# An antibody Fv against an anti-sigma factor antagonist

We began with an antibody Fv whose heavy chain (HC) and light chain (LC) were modelled against an anti-sigma factor antagonist from Eubacteriales. All structures and outcomes here came from calculation, not from experiment.

Target: MEVMFRSSGNVLITLLRGDIDHHTASALRHTIDQSMKEFGCSDLVMDFSGVGFMDSAGIGVVLGRYKKMVKSGGRICISGCSPHVARLLEMAGVFSLVQQADTQRQAELMLQSAPQMTGEV

Starting design: VH: EVQLVESGGGLIQPGGSLRLSCSASEFTLSSYFMTWVRQAPGKGLEWVSIIFLKGNTKYADSVKGRFSISRDDSRNTLYLQMNSLRAEDTAVYYCARPETHDGIYLLGGGLEIWGQGTMVTVSS VL: QSALTQPPSASGSPGQSVTISCTGTRSDIGLFNSVSWYQQHPGKAPKLIISEVSKRPSGVPARFSGSKSGNRASLTVSGLQTEDEADYYCSSYDVSTSTWVFGTGTKVTVL

In silico complex, binder last:
Amino acid sequence: MEVMFRSSGNVLITLLRGDIDHHTASALRHTIDQSMKEFGCSDLVMDFSGVGFMDSAGIGVVLGRYKKMVKSGGRICISGCSPHVARLLEMAGVFSLVQQADTQRQAELMLQSAPQMTGEV
Amino acid sequence: EVQLVESGGGLIQPGGSLRLSCSASEFTLSSYFMTWVRQAPGKGLEWVSIIFLKGNTKYADSVKGRFSISRDDSRNTLYLQMNSLRAEDTAVYYCARPETHDGIYLLGGGLEIWGQGTMVTVSS
Amino acid sequence: QSALTQPPSASGSPGQSVTISCTGTRSDIGLFNSVSWYQQHPGKAPKLIISEVSKRPSGVPARFSGSKSGNRASLTVSGLQTEDEADYYCSSYDVSTSTWVFGTGTKVTVL
């Protein structure tokens, strides 16, 4: 598994490559949490464009990060899901809680937006 | 060319302090994570410290509490403040820049750009 | 934090292949593809020759290759040349400590 990071403002963009399963899920959770602190970010994008296989442990990683973001007042978005991965997350009810974007760039922009400007703009 | 140049090494007594500098050329230092790595004479490489884009820092256990990494963006310069120096801190100190692509930090990446090193000798 | 284990030396004749091992644990080598290799000639700074287990940076000759199996990474230098005589270090990210670790180093001699 390969894990890459970049930051943009307060958004940590996590780029995932490889499979997410019982063997890697715990290390991935820990690494994301540490990198949020190290990069000084409050919002999270998880990009799945490089993820070929994911099991229930991967769903748990997403939902666990959602819970942490809600508790801290941050936001989470996921991006780049293959049709197979998107179907798994949808069947697990993840998209009722976690925002989805087609691309990493769209997810980044969604989380960099200030709270909605009212009609005065 | 992209270049890193260390300076500030020298001879110091145990318990003393020394500040190393690393000047960056042809890239903006604050756009990259920056590291210090040291090598004792005739020995292997040892990771010392890293500074992240927003100024958060990490240290090896062997130097934690004694060393401080920082940067001055206006001078495009990385620093390593070394306090309470010990004989085992004797080494060549390198600053290094990790691999990046458009600001992407590669967790599996290595140190792509190295300075020539500066020698620190801690001896009475 | 323990260093990654490398053999202290290796040797080969020009044109032969030399393989250097780098042995760690699940947390530093096994889980993530974070192994790098450095070449260091006497009196010089280290040079990155392999990253992400097997990727060569631009300008590194194709005779350098890397691989990983379990908790062991390997660097192979094929078609050995006299300029390949140097010290070689592996490194990796250790998930358990969230820090980087280097190997003990291997001196390669070209006979």

Residues are numbered sequentially along each chain, without an antibody numbering scheme. CDR-H3 lay along the target's first strand, with HC Y105 and L107 pairing backbone to backbone with target F5 and V3. CDR-H1 and CDR-H2 gathered around a helix end at target E38 and F39, while the LC met the target's N-terminus and the earlier turns of that helix.

## 1. HC F52->M

Our first variant, HC F52->M in CDR-H2, was predicted to be harmful. The phenylalanine had rested against target E38 and F39, whereas methionine kept only E38. A flexible chain may have covered this helix end less well than a flat ring. We kept the starting design.

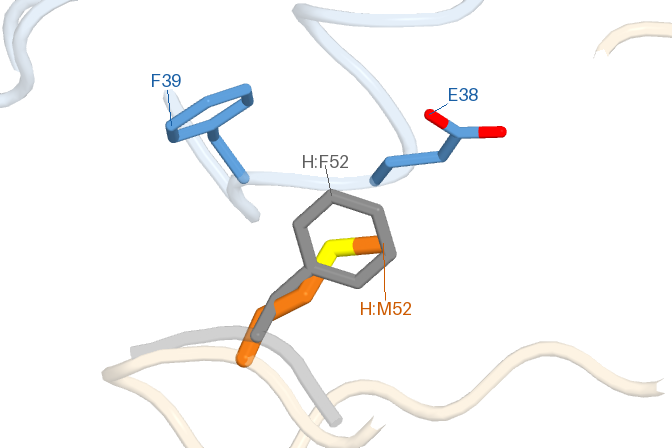
HC F52->M near target E38 and F39, with the old side chain in gray, the new one in orange and target residues in blue. Throughout, dashed lines are the polar contacts of just the one model drawn; some don't hold up in repeat predictions, and the text doesn't count them.

## 2. HC Y105->I

With HC Y105->I in CDR-H3, predicted affinity decreased sharply. Tyrosine had paired with the backbone of target F5 and nestled against F5 and F39. Isoleucine gave no reliable model of the complex, so we could only suspect that a short, branched side chain fitted this aromatic patch poorly.

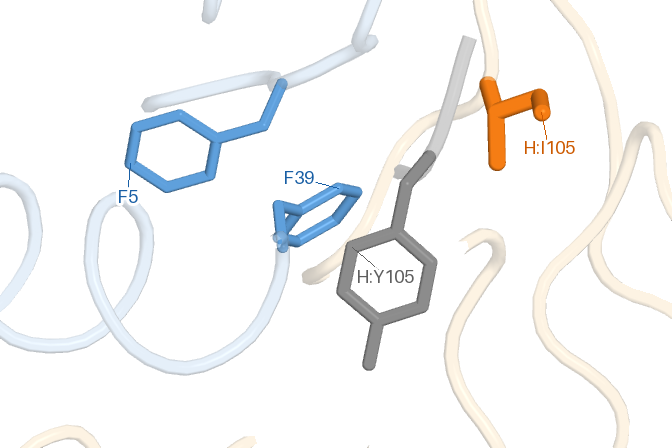
HC Y105->I beside target F5 and F39.

## 3. HC Y105->W

At the same position, HC Y105->W was predicted to be harmless, though no improvement. Tryptophan retained the backbone hydrogen bond to target F5 without tyrosine's side-chain packing. Set beside isoleucine, this suggested that a large aromatic residue supported the strand pairing, whatever its exact packing. Tyrosine stayed.

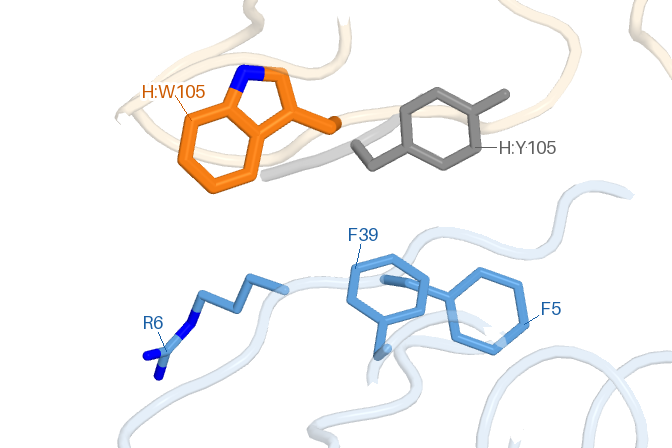
HC Y105->W with target F5, R6 and F39.

## 4. HC K54->L

The calculation strongly disfavored HC K54->L in CDR-H2. Lysine had lain against target G40 and hydrogen-bonded to N10 and the backbones of G9 and G40. The leucine variant could not be placed with confidence, plausibly because its side chain offered these loops no hydrogen-bond donor.

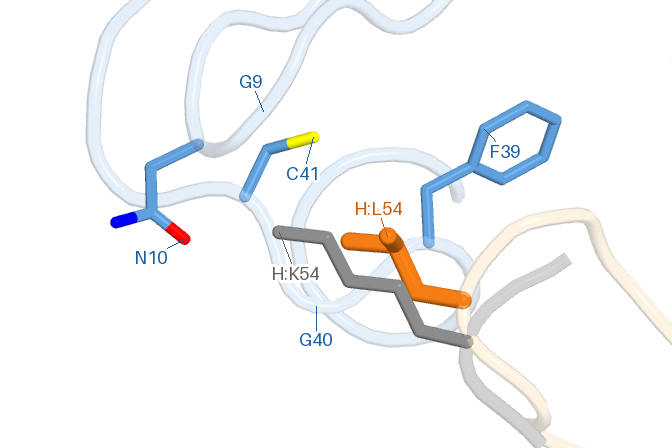
HC K54->L among target G9, N10, F39, G40 and C41.

## 5. HC T100->S

HC T100->S in CDR-H3 was computed to be favorable and became the best design so far. Neither residue touched the target consistently. Elsewhere, HC L106 and L107 gained packing on target E2 and T31, while CDR-H2 lost some on E38 and F39. Removing a methyl group may have let the loop settle differently.

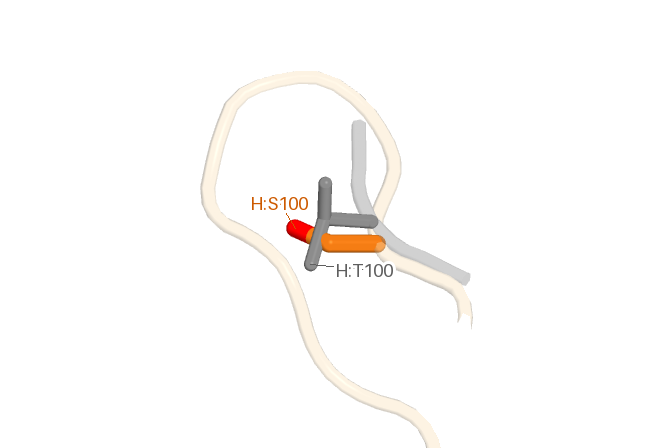
HC T100->S, with no target residue near enough to show.

## 6. HC N56->D

Predicted affinity decreased steeply with HC N56->D in CDR-H2. Asparagine had hydrogen-bonded to the backbones of target K37 and E38, which aspartate only grazed. A helix end exposes carbonyl oxygens, so trading an amide donor for a negative charge, next to a glutamate, was probably a poor match.

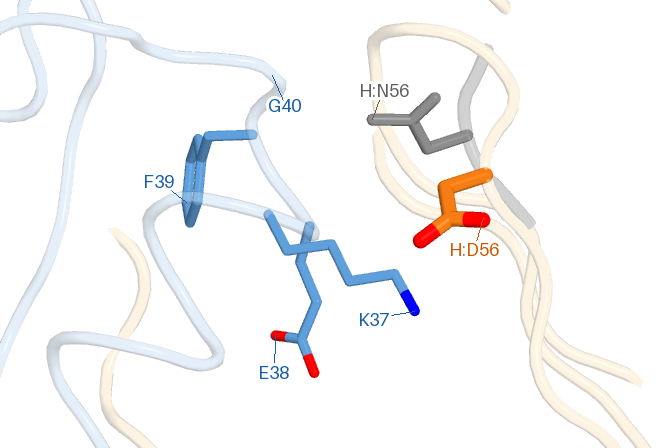
HC N56->D beside target K37, E38, F39 and G40.

## 7. HC H101->Y

HC H101->Y in CDR-H3 was disfavored by the calculation, and histidine stayed. Neither side chain made a lasting target contact, and HC N56 actually regained packing on target E38. The contacts did not explain this loss.

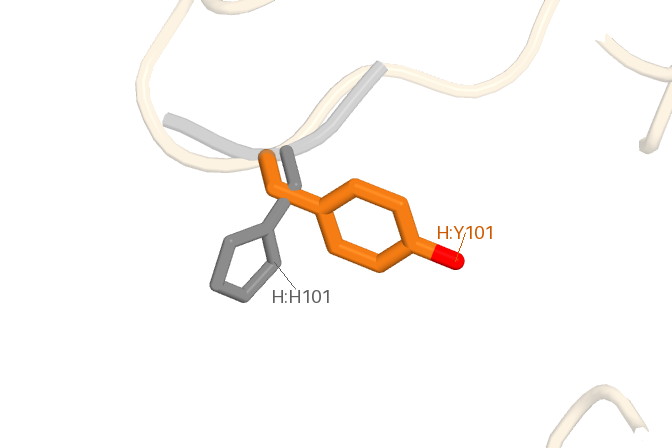
HC H101->Y, with no target residue close enough to draw.

## 8. LC E52->L

In CDR-L2, LC E52->L was computed to be unfavorable. The glutamate had sat against the like-charged target E2, but had also formed a salt bridge with R17. Leucine gave up that bridge and scarcely reached E2. Relieving the repulsion apparently did not make up for these losses.

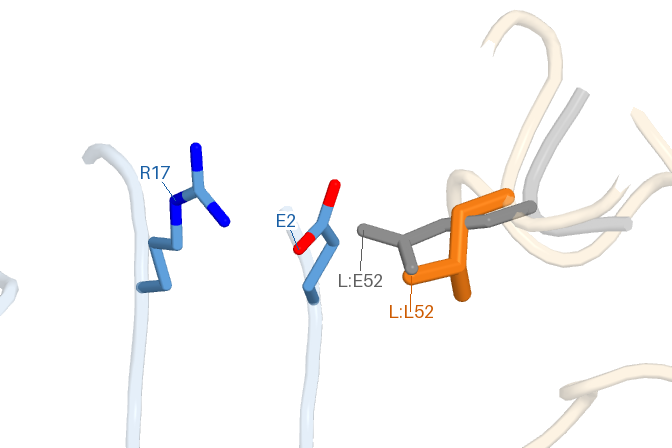
LC E52->L near target E2 and R17.

## 9. LC N33->A

LC N33->A in CDR-L1 was predicted to be harmful. Asparagine had paired with the backbone of target M1, and had both touched and hydrogen-bonded to E2. Alanine held none of this, and HC L106 and L107 lost packing too. The amide may have steadied the target's N-terminus for both chains.

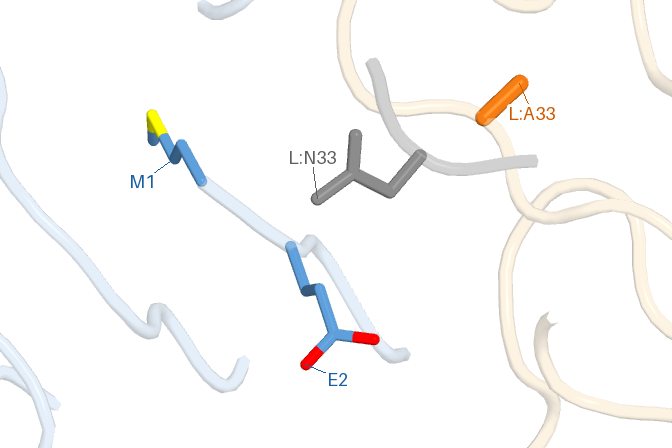
LC N33->A with target M1 and E2.

## 10. HC L106->R

HC L106->R in CDR-H3 left predicted affinity about the same. Leucine had contacted target E2 and M4. Arginine kept M4, perhaps through its long aliphatic stem, but formed no salt bridge with E2. We retained leucine.

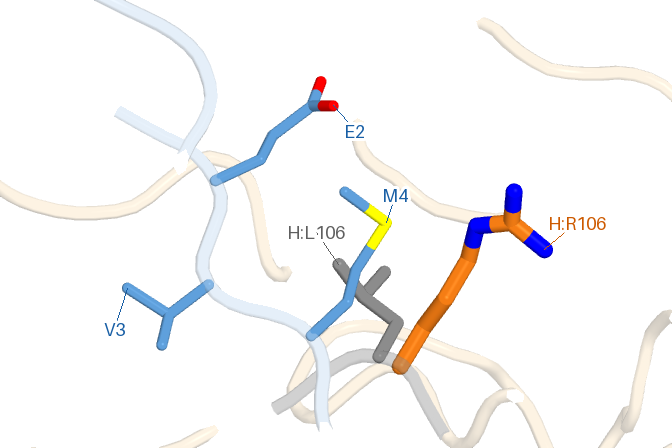
HC L106->R along target E2, V3 and M4.

## 11. HC L111->F

Predicted affinity increased with HC L111->F in CDR-H3, which joined HC S100 in the best design so far. Neither residue engaged the target steadily, and the only new contact was HC N56 against target E38. The larger ring might have braced the base of the loop, although the contacts could not establish that.

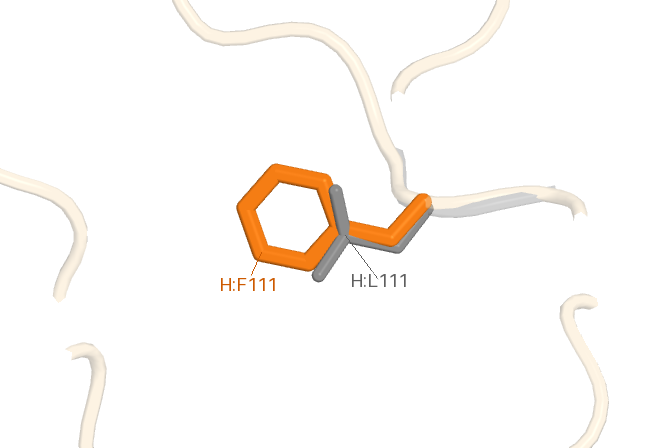
HC L111->F, with no target residue within drawing range.

## 12. HC K54->H

HC K54->H was computed to be highly unfavorable. Histidine hydrogen-bonded to the backbone of target F39, but lost lysine's links to G9, N10 and G40. Together with the leucine result, this suggested that polarity alone was insufficient, and that lysine's reach and charged tip were needed to span these loops.

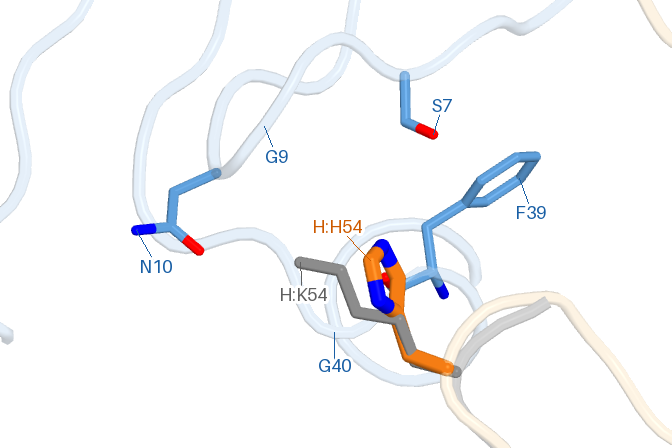
HC K54->H among target S7, G9, N10, F39 and G40.

## 13. HC N56->G

HC N56->G was predicted to be very harmful. Glycine lost the hydrogen bonds to the backbones of target K37 and E38, and neighboring HC K54 lost its bond to G40. Since glycine is uncharged, repulsion could not explain both results at this position; the missing amide was the likelier common cause.

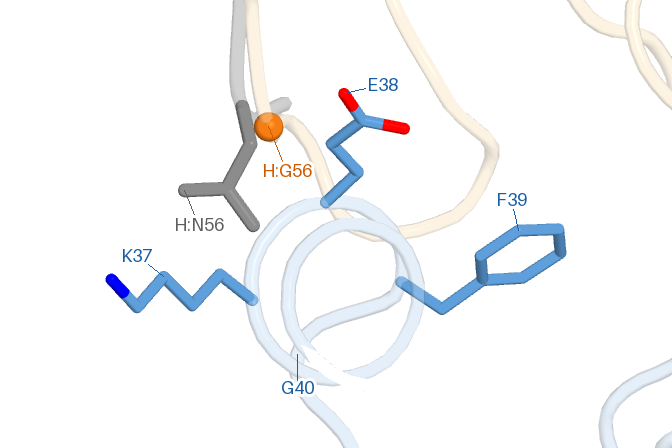
HC N56->G beside target K37, E38, F39 and G40.

## 14. HC L106->R

Tried again, now with HC F111 present, HC L106->R was predicted to be harmless but brought no gain. Arginine once more held target M4 and let go of E2. Its charge seemed to add nothing here, and leucine remained.

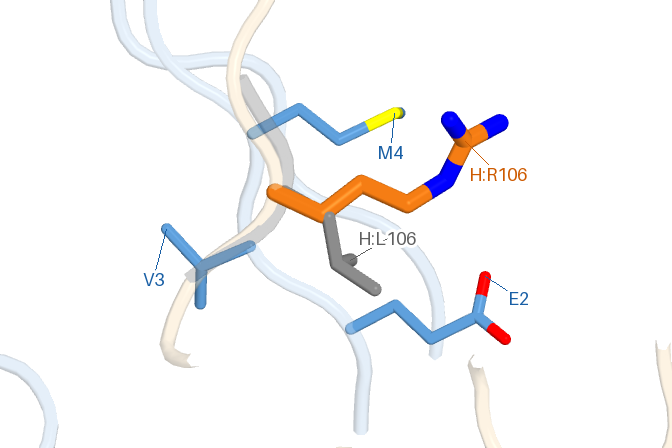
HC L106->R with target E2, V3 and M4.

## 15. HC F33->L

The calculation favored HC F33->L in CDR-H1, and we carried it forward. Leucine pressed against target F39 as phenylalanine had, and HC F52 recovered its own contact with F39. The smaller hydrophobic side chain may have left room for both to share that ring.

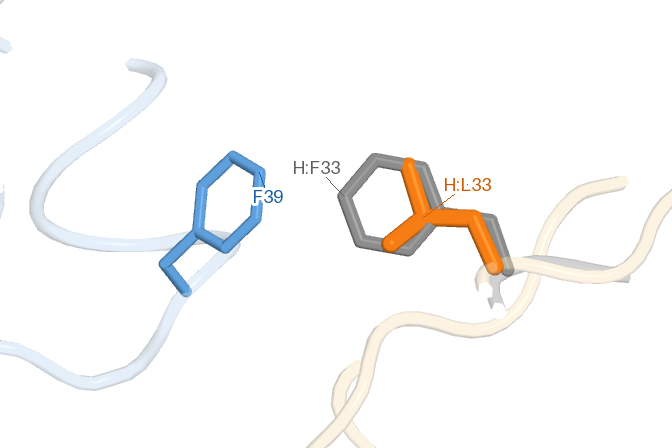
HC F33->L against target F39.

## 16. HC L53->E

With HC L53->E in CDR-H2, predicted affinity was essentially unchanged. Glutamate exchanged leucine's packing on target F39 for a hydrogen bond to S7, while HC K54 lost its bond to N10. Gains and losses seemed to cancel, so leucine stayed.

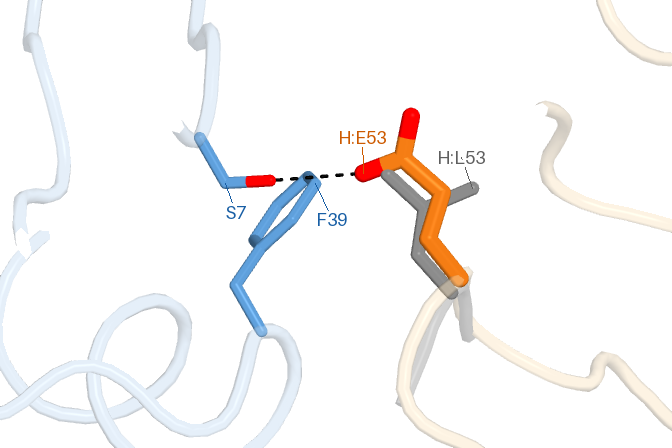
HC L53->E near target S7 and F39.

## What the predictions favored

The best design overall carried HC F33->L/T100->S/L111->F. Its interface was confidently modelled, and its predicted affinity was far above that of the start.

Final design: VH: EVQLVESGGGLIQPGGSLRLSCSASEFTLSSYLMTWVRQAPGKGLEWVSIIFLKGNTKYADSVKGRFSISRDDSRNTLYLQMNSLRAEDTAVYYCARPESHDGIYLLGGGFEIWGQGTMVTVSS VL: QSALTQPPSASGSPGQSVTISCTGTRSDIGLFNSVSWYQQHPGKAPKLIISEVSKRPSGVPARFSGSKSGNRASLTVSGLQTEDEADYYCSSYDVSTSTWVFGTGTKVTVL

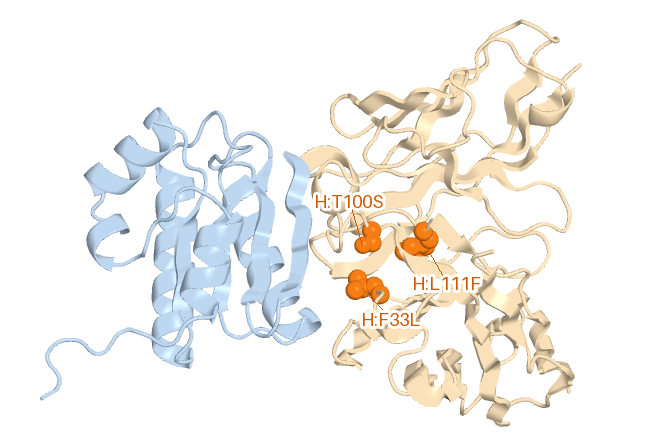
The final complex, with the target in pale blue, the binder in pale orange and the side chains changed from the start as orange spheres.

So what did this target want? At its helix end and adjoining loops, the predictions favored well-placed hydrogen-bond donors: a long, charged lysine at HC 54 and an amide at HC 56. Around target F39 they favored hydrophobic cover, with leucine at HC 33 and phenylalanine at HC 52.

Along the first strand, they favored backbone pairing through HC 105 and 107, with a large aromatic residue at 105. The LC did better with polar partners for target E2 and R17, namely LC N33 and E52. Away from direct contact, CDR-H3 benefited from serine at HC 100 and phenylalanine at HC 111, while HC 53 and 106 tolerated the charged replacements tried.

The substitutions to avoid, by these calculations, were above all those that removed HC K54 or N56 or put isoleucine at HC 105. Smaller penalties followed methionine at HC 52, tyrosine at HC 101 and nonpolar residues at LC 33 or 52.